Substitutions in an antibody Fv against a Paenibacillus copper amine oxidase-like protein

Target sequence: MKNMILIGYMLGGIIGLTGNISDDSHLTLAATAPSTQEKQIYQLQTVNGISLYDNQSSVIEKKGEPALITEDPYIKGFEIYHYPGMNIIFSDGAVNFVEVLAGVDTFTIDGIPIPATVEAVKEALGEPDYVAEDGIVFQRNEALLKLFIDRDTQNLTSIHYYHISAA

Starting Fv, numbered sequentially along each chain: VH: EVQLVESGGSVVQPGRALRLSCAASGITISDGDMYWVRQAPGKGLEWLGVIKAYAGSTYYADSVKGRFTISRDNSKNTLYLQMNSLRIEDTAVYYCAKGLIHYIQNIGAMAVWGQGTTVTVSS VL: QSVLTQPRSVSGSPGQSVTISCTGTSSDVGRLNYVSWYQQHPGKAPKFMIYDTSKRPSGVPDRFSGSKSGNTASLIISGLQAEDEADYYCSSEAGSYTRVFGGGTQLTVL

This is the structural model for those sequences.
């Protein structure tokens, strides 16, 4: 991750490089189609209704009490709200990232239901902006959506939604 | 409580195989990188390999590449080390370790450690 | 065979500061990226002390700090206490997605 494929800063940390070990078609960058105009233009303002600018109280207003609250034992200030199908990680009370768990059927982007599959996300967002060794990344403004893809099965194993500055 | 527990260490002859297990509780093994590290008697730590969070790609130190295989079973929250063609120099305490929660670029930190399991390769 | 060079031993008195160095020996391997430090008492598993060169995980006293200059990373232990007597290992990137440990440094508190 820190070597050839850097996510978060997109390889410059990490932006704009391909270090993908797999040459699978679902990980291929393709820009042969004309740009999508006025079809479902997603800005990644929310995932499952959660904004990257939410805090703990606004998340509770939106989603209710979590099933479980845990603290990260090592990363100072990290607290995790566990919901069915989703975790929300806070850094000092602000959303650090949203994780959509493996096995969910659907999630929402900007309030719109999307099947939790690589193909459905690509249909909604177009081709990935970056290809990583462990998945694919979409960027809108300063928001990132990373799809983790199992190397053996090619199944989607997690979706992370975070701000480009999140560290 | 967060815990990693290794098992499967034993005394075996050179050329044999052995599989080690690392059972995790209080944490999910797929959300961070998982590592194997060994320490020969009276020696320092030796990094052996990693299985990466979520995607499960594996990478190995040259000393064990081709002989050792790391795998995991997420449903059992358990990491494995398959050791083939064991040699006397593989005698060591074997530790598993878990990295920080993988959200971005937290590469290489081995945050949680098990207590180790001892492998002795002797004729 | 470690590509990260650490002194075999260092010593200090209670209340003093010591520095444990970790120097890369090759431009291709032992490059000091994402340096982490581990403490190991005899018969115990290693303990996570520093990550990403200078970040301190929760539960590690602030008298432990890390830094890097050029091809040398340092673990600084201020206000030495008897319990700090242990072996210390640095770890750094070795190749793509692989890591290496330094040879270890035995700290004695006199």
């Amino acid at each position: 991750m820190k070597n050839m494929i850097l996510i978060g800063y997109m390889l410059g940390g990490i932006i704009g490089l391909t270090g993908n070990i797999s040459d699978d078609s679902h990980l291929t960058l393709a820009a042969t189609a004309p740009s999508t105009q006025e079809k479902q233009i997603y800005q990644l303002q929310t995932v499952n209704g959660i904004s990257l600018y939410d805090n703990q109280s606004s998340v509770i207003e939106k989603k209710g009490e979590p099933a479980l609250i845990t603290e990260d034992p090592y990363i100072k200030g990290f607290e995790i709200y566990h919901y069915p199908g989703m975790n929300i990680i806070f850094s000092d009370g602000a959303v650090n990232f949203v994780e959509v768990l493996a096995g969910v059927d659907t999630f929402t982007i900007d309030g719109i239901p999307i099947p939790a599959t690589v193909e459905a996300v690509k249909e909604a967002l177009g081709e990935p902006d970056y290809v990583a060794e462990d998945g694919i990344v979409f960027q809108r403004n300063e928001a990132l959506l990373k799809l983790f893809i199992d190397r053996d099965t090619q199944n989607l194993t997690s979706i992370h939604y975070y701000h480009i500055s999140a560290a | 409580e967060v815990q990693l527990v290794e098992s499967g260490g034993s005394v075996v002859q050179p050329g044999r195989a052995l599989r080690l297990s690392c059972a995790a509780s209080g944490i999910t093994i797929s959300d961070g990188d998982m590592y194997w590290v060994r320490q020969a008697p009276g020696k320092g730590l030796e990094w052996l390999g990693v299985i990466k969070a979520y995607a499960g790609s594996t990478y190995y130190a040259d000393s064990v590449k081709g002989r050792f295989t790391i795998s995991r079973d997420n449903s059992k929250n358990t990491l494995y080390l398959q050791m083939n063609s064991l040699r006397i120099e593989d005698t060591a305490v074997y530790y598993c370790a878990k990295g920080l929660i993988h959200y971005i670029q937290n590469i290489g930190a081995m945050a949680v450690w098990g207590q180790g399991t001892t492998v002795t390769v002797s004729s | 065979q470690s590509v990260l060079t650490q002194p075999r031993s260092v010593s200090g008195s209670p209340g003093q500061s010591v520095t444990i160095s970790c120097t890369g020996t090759s431009s291709d391997v032992g490059r000091l990226n994402y340096v982490s430090w581990y403490q190991q008492h005899p018969g115990k598993a290693p303990k996570f002390m520093i990550y990403d060169t200078s970040k301190r995980p929760s539960g590690v006293p602030d008298r432990f700090s890390g830094s890097k200059s050029g091809n040398t990373a340092s673990l600084i232990i201020s206000g030495l206490q008897a319990e700090d007597e242990a072996d210390y290992y640095c770890s750094s990137e070795a190749g793509s997605y692989t890591r290496v440990f330094g040879g270890g440094t035995q700290l004695t508190v006199l």

All structures here are computed, and every change in binding reflects how a structure prediction model rates a variant's interface, not a measurement.

1. What does heavy-chain N106I do in CDR-H3? Predicted affinity stays about the same as that of the starting Fv, the first parent. Asn106 only grazes the target's Ile75. Isoleucine might seem a natural partner for that nonpolar side chain, but the Fv settles differently and Ile106 holds no lasting contact. With little lost and nothing gained at this position, the parent keeps its asparagine.

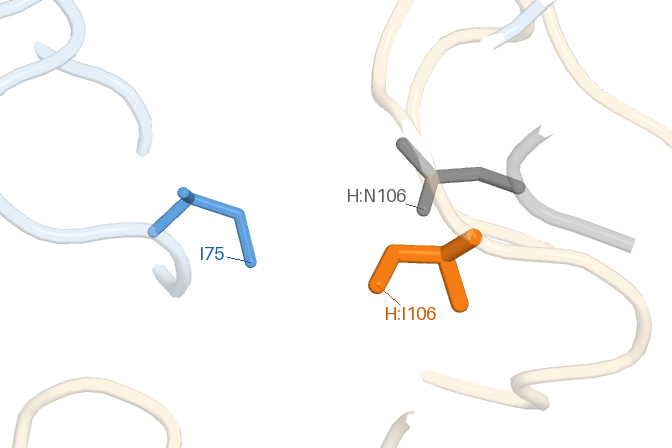
Heavy-chain N106I near the target's Ile75, with the old side chain in gray, the new one in orange and target residues in blue. Each close-up shows one of several predicted models, with close polar atoms joined by dashes; a bond that most other predictions lack is treated as absent in the text.

2. How does heavy-chain I104M, in the same loop, compare with the parent? It is predicted to bind about equally well. Ile104 rests against the target's Tyr162. The longer, more flexible methionine keeps that contact and also reaches Ala167 as the Fv shifts. This nonpolar patch seems to accept either side chain, and the extra reach brings no clear benefit. Ile104 stays.

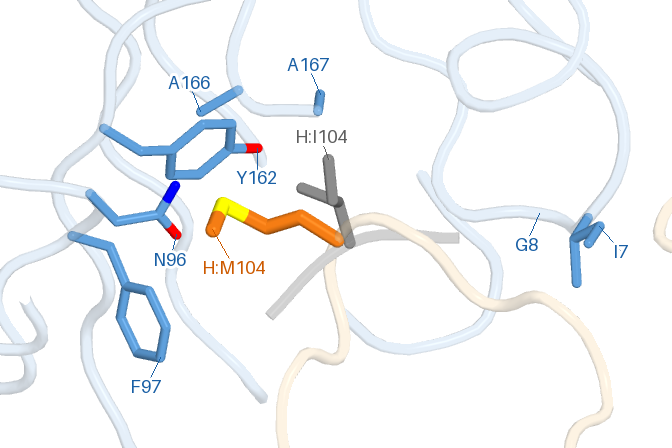
Heavy-chain I104M, with target residues including Phe97, Tyr162, Ala166 and Ala167.

3. What happens with heavy-chain Q105M, one step along CDR-H3? The result is a large predicted loss. Neither glutamine nor methionine makes a consistent contact with the target in these models, so the contacts at this position do not explain it. The Fv does move on the target, which may point to an indirect effect on the loop. The substitution is dropped.

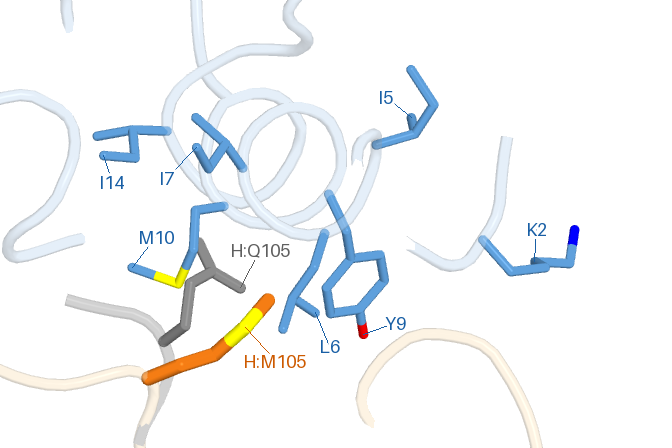
Heavy-chain Q105M, with target residues including Ile5, Leu6, Ile7, Tyr9 and Met10.

4. What comes of pairing heavy-chain A55S with light-chain R56Q? This design is predicted to bind better. In CDR-H2, Ser55 does what Ala55 did, lying against the target's Asp134 and forming a backbone-to-backbone hydrogen bond with the target's Arg151. In CDR-L2, Arg56 placed a positive charge close to the target's Lys76, which is also positive, whereas neutral Gln56 hydrogen-bonds to that lysine. Turning repulsion into attraction is a plausible source of the gain. However, the Fv also repositions and neither substitution is tested alone, so the credit belongs to the pair. Both pass into the new parent.

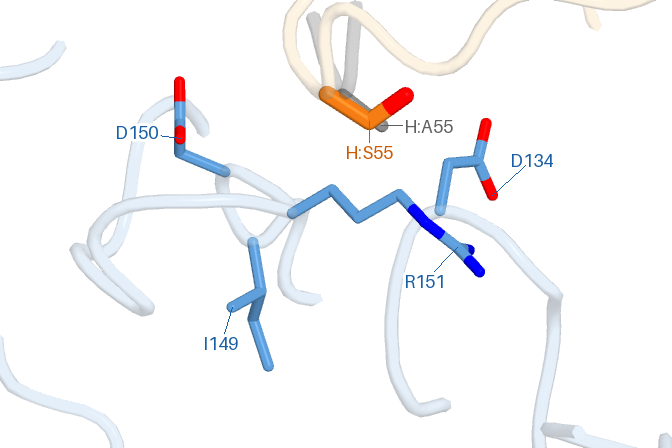
Heavy-chain A55S, one of this design's two substitutions, with the target's Asp134, Ile149, Asp150 and Arg151.

5. What is the effect of heavy-chain Y54G in CDR-H2? Predicted affinity decreases sharply. In the parent, Tyr54 lies across the target's Phe148, Thr157 and Ser158 and hydrogen-bonds to the target's Glu99. Glycine has no side chain to do either job and merely brushes the target's Asp150 and Thr157. The Fv shifts, and heavy-chain Ile104 picks up the target's Phe97, but this does not compensate. Tyrosine probably suits this strand surface because it offers both a broad ring and a polar tip, and it is retained.

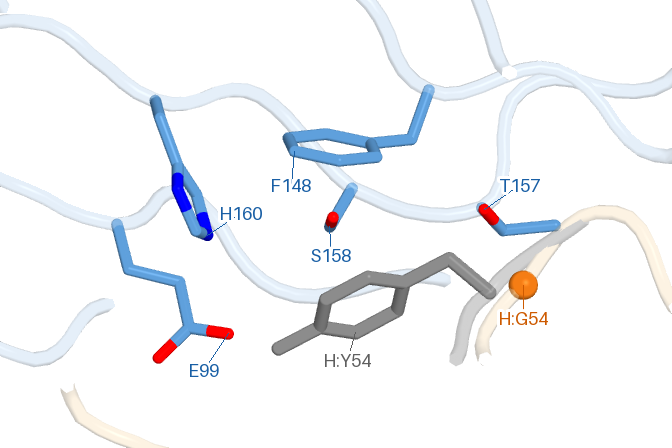
Heavy-chain Y54G, with the target's Glu99, Phe148, Thr157, Ser158 and His160.

6. How does the Fv respond to heavy-chain S55I? It is predicted to bind much worse. Ser55 sits against the target's Asp134, with its backbone hydrogen-bonded to that of the target's Arg151. With isoleucine the complex cannot be modelled reliably, so there are no new contacts to interpret. Since alanine and serine both fit, a reasonable inference is that this close backbone approach leaves too little room for a bulkier, branched side chain. The parent keeps Ser55.

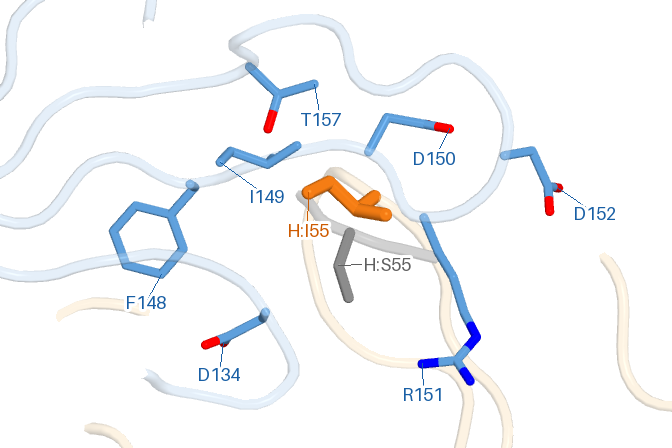
Heavy-chain S55I laid onto the parent's pose, with target residues including Asp134, Phe148, Asp150 and Arg151.

7. What does heavy-chain Q105F do in the current parent? Predicted binding is essentially unchanged. In this parent, Gln105 of CDR-H3 touches the target's Asp23, Ala166 and Ala167 and hydrogen-bonds to the backbone of Ala166. Phenylalanine cannot form that bond and finds no regular partner in the rearranged complex, so the glutamine's contacts appear dispensable. Methionine fared far worse here, though in a different parent, and the two results give no simple rule about size or polarity. Gln105 remains.

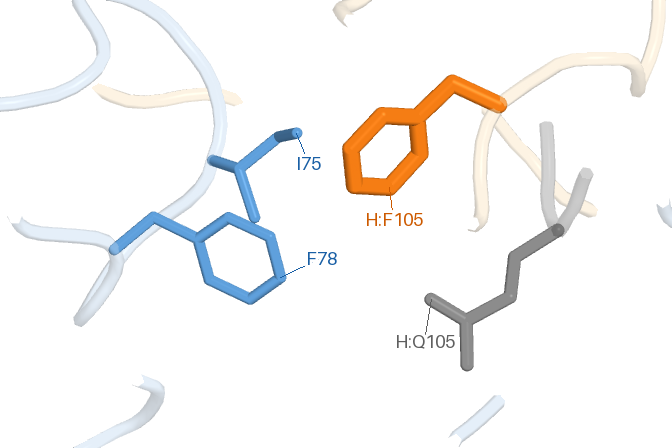
Heavy-chain Q105F, with the parent laid onto the new pose and the target's Ile75 and Phe78 drawn.

8. Does heavy-chain K52R, which keeps the positive charge, change anything? It is predicted to improve binding. Lys52 in CDR-H2 has no persistent contact with the target, while Arg52 forms salt bridges with the target's Glu133 and Asp134. Arginine reaches slightly farther, and its flat guanidinium group can donate hydrogen bonds in several directions, which probably lets it engage the neighbouring carboxylates of this acidic loop. Charge alone is evidently not enough without suitable geometry. This design becomes the parent.

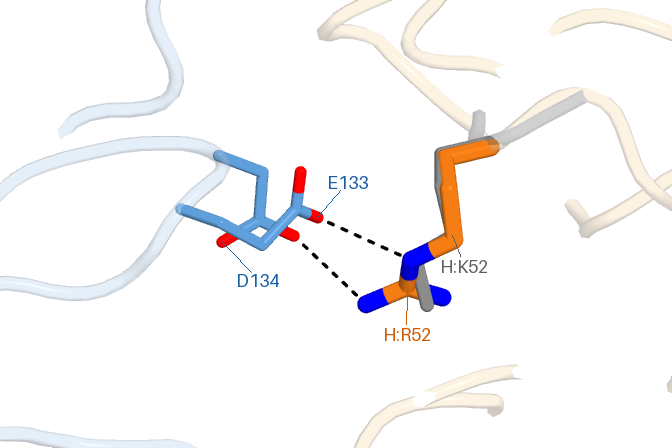
Heavy-chain K52R, with the target's Glu133 and Asp134.

9. What follows from reversing a charge in CDR-L1 with light-chain R31D? There is neither a clear predicted gain nor a loss. Arg31 does not engage the target in any sustained way, and neither does Asp31. Even a drastic chemical change seems to matter little when the side chain has no partner across the interface. The substitution is not carried forward.

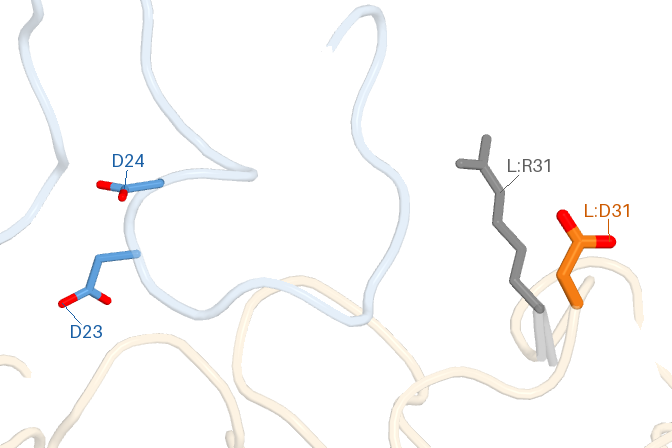
Light-chain R31D, with the target's Asp23 and Asp24.

10. How does heavy-chain A53R, beside Arg52 in CDR-H2, turn out? Predicted affinity increases. Ala53 makes no dependable contact, but Arg53 extends to a salt bridge with the target's Glu99. The Fv adjusts, and heavy-chain Tyr54 gives up its hydrogen bond to Glu99 and a backbone hydrogen bond involving the target's Thr157, bonding instead to the target's His160. Heavy-chain Arg52 now also presses against the target's Glu133, and heavy-chain Ser55 hydrogen-bonds to it. The gain likely comes from giving Glu99 a charged partner, together with this reorganization. Arg53 joins the parent.

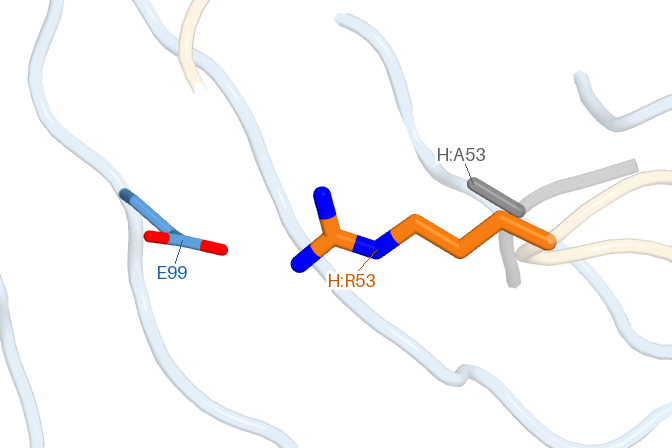
Heavy-chain A53R, with the target's Glu99.

11. What happens when methionine replaces the CDR-H2 tyrosine in heavy-chain Y54M? The design shows a steep predicted loss. Tyr54 contacts the target's Phe148 and Ser158 and hydrogen-bonds to the target's His160. Met54 touches the same residues, but without the hydrogen bond. The Fv also moves: heavy-chain Ser55 loses its backbone bond to the target's Arg151, and heavy-chain Tyr59 lets go of the target's Glu133. Together with the glycine result, this suggests that the rigid ring and its hydroxyl help seat the loop in a way that nonpolar bulk alone cannot. Tyr54 stays.

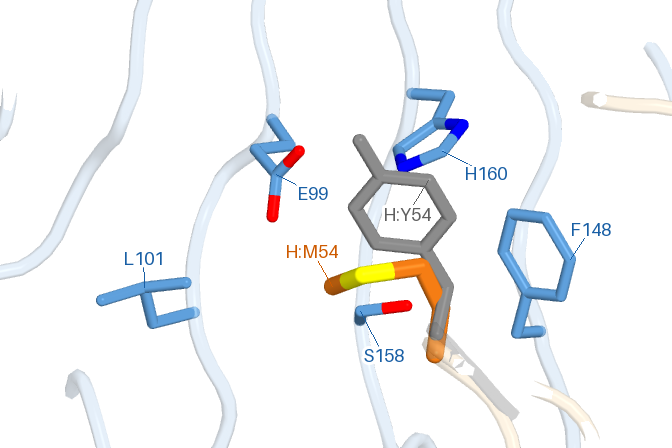
Heavy-chain Y54M, with the parent laid onto the new pose and target residues including Glu99, Phe148, Ser158 and His160.

12. Does exchanging one isomer for another with heavy-chain L100I matter? It is predicted to impair binding. Leu100 in CDR-H3 leans on the target's Tyr74, whereas Ile100 contacts the target's Ile75 instead. Elsewhere, heavy-chain Arg53 loses its salt bridge to the target's Glu99, and heavy-chain Ile104 parts from the target's Ala166 and Ala167. Isoleucine branches closer to the backbone than leucine does, and that shape may fit less well against Tyr74, with effects that spread across the interface. Leucine is kept.

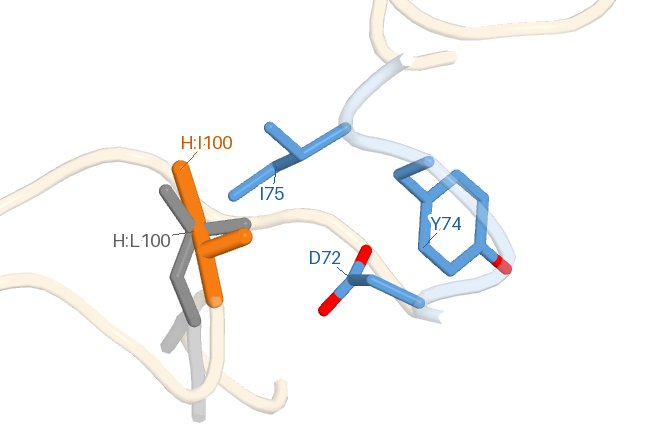
Heavy-chain L100I, with the target's Asp72, Tyr74 and Ile75.

13. What about heavy-chain Y54M combined with light-chain Y34K? The combination is predicted to bind worse than the parent. Met54 stays against the target's Phe148 and Ser158 but again lacks the tyrosine's hydrogen bond to the target's His160. In CDR-L1, Tyr34 touches the target's Asp23 and hydrogen-bonds to the backbone of Asp23 and Ser25. Lys34 holds no such contacts, and light-chain Asn33 also loses its hydrogen bond to Ser25. Y54M alone gives a larger predicted loss in the same parent, so nothing here shows that Y34K is harmful, and the contacts do not explain why the pair suffers less. Neither substitution is adopted.

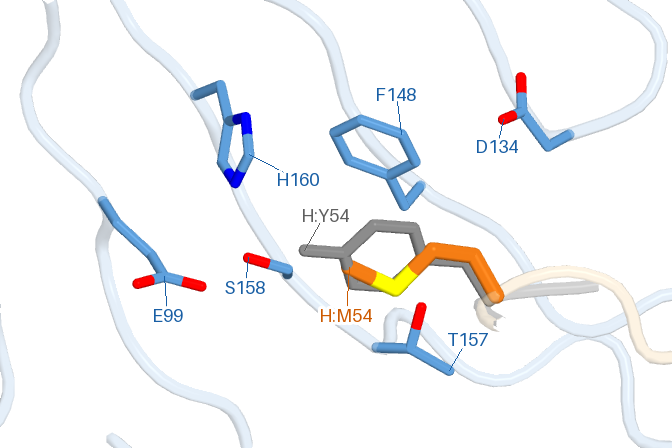
Heavy-chain Y54M, one of this design's two substitutions, with target residues including Glu99, Phe148, Ser158 and His160.

14. What does shortening an acidic side chain with light-chain E93D do? Predicted affinity holds roughly level. Glu93 in CDR-L3 touches and hydrogen-bonds to the target's His26, which the shorter aspartate no longer engages. As the Fv shifts, light-chain Asn33 loses its bond to the target's Ser25 and light-chain Tyr34 releases the target's Asp23, while heavy-chain Tyr54 regains a backbone hydrogen bond with the target's Thr157. The target loop from Asp23 to His26 may therefore contribute little, or the regained bond may offset what is lost. The parent is unchanged.

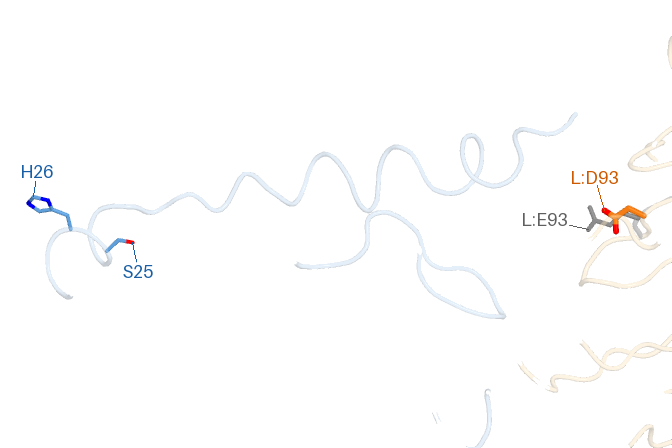
Light-chain E93D, with the target's Ser25 and His26.

15. How does light-chain S58I in CDR-L2 fare? It is predicted to bind about as well as the parent. Ser58 lies against the target's Tyr74 and hydrogen-bonds to its backbone through both its own backbone and its hydroxyl. Ile58 keeps the backbone-to-backbone bond and trades the hydroxyl bond for wider contact with the target's Pro73, Tyr74, Ile75 and Lys76. Heavy-chain Tyr54 gains contact and a backbone hydrogen bond with the target's Thr157, while light-chain Asn33 and Tyr34 lose their hold on the target's Ser25 and Asp23, respectively. The exchanges appear to balance, and Ser58 is retained.

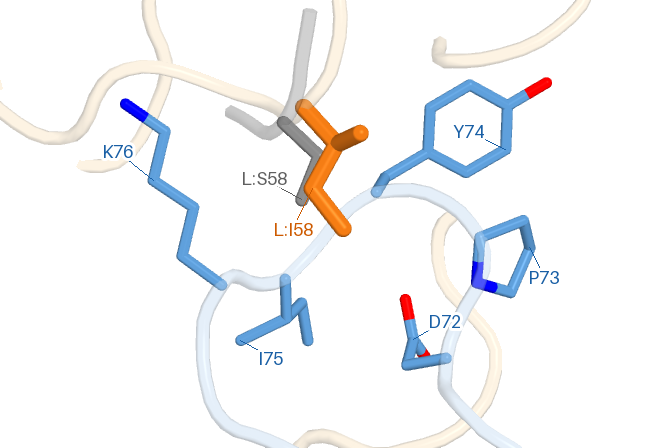
Light-chain S58I, with the target's Asp72, Pro73, Tyr74, Ile75 and Lys76.

The best design overall is design 10, which carries heavy-chain K52R, A53R and A55S and light-chain R56Q. It is predicted to bind far better than the starting Fv, and its interface is modelled with confidence.

Final sequence: VH: EVQLVESGGSVVQPGRALRLSCAASGITISDGDMYWVRQAPGKGLEWLGVIRRYSGSTYYADSVKGRFTISRDNSKNTLYLQMNSLRIEDTAVYYCAKGLIHYIQNIGAMAVWGQGTTVTVSS VL: QSVLTQPRSVSGSPGQSVTISCTGTSSDVGRLNYVSWYQQHPGKAPKFMIYDTSKQPSGVPDRFSGSKSGNTASLIISGLQAEDEADYYCSSEAGSYTRVFGGGTQLTVL

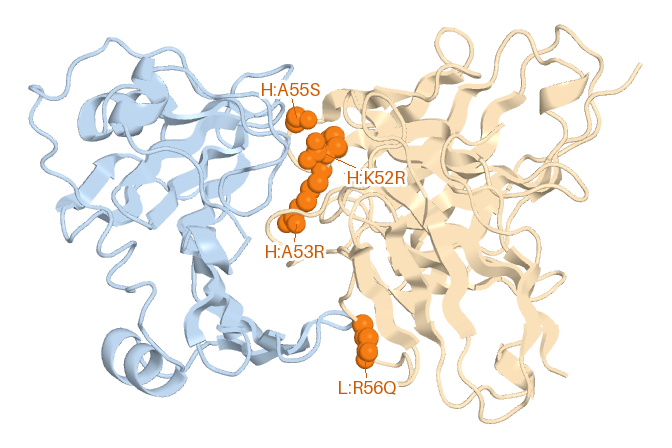
The whole final complex, with the target in pale blue, the Fv in pale orange and the side chains that differ from the start as orange spheres.

So what does this target want from a binder? The predictions favor a CDR-H2 that meets its acidic residues with arginines: heavy-chain Arg52 for the target's Glu133 and Asp134, and heavy-chain Arg53 for the target's Glu99. They favor tyrosine at heavy-chain position 54, with its ring against the target's Phe148 and its hydroxyl free to hydrogen-bond. Heavy-chain position 55 appears to need a small residue, alanine or serine, where the backbone pairs with the target's Arg151.

The other main contact area is the target's Tyr74, surrounded by heavy-chain Leu100, Ala111 and Val112 and light-chain Phe48, Pro57 and Ser58. Here the predictions prefer leucine to isoleucine at heavy-chain position 100 and accept serine or isoleucine at light-chain position 58. Near the target's Lys76, a neutral hydrogen-bonding residue such as light-chain Gln56 looks better suited than arginine, although it is tested only alongside heavy-chain A55S.

The predictions argue against glycine or methionine at heavy-chain position 54, a bulky branched residue at 55 and, for unclear reasons, methionine at 105. They show no benefit from the nonpolar replacements tried at heavy-chain positions 104 and 106, and little sensitivity to the substitutions at light-chain positions 31 and 93.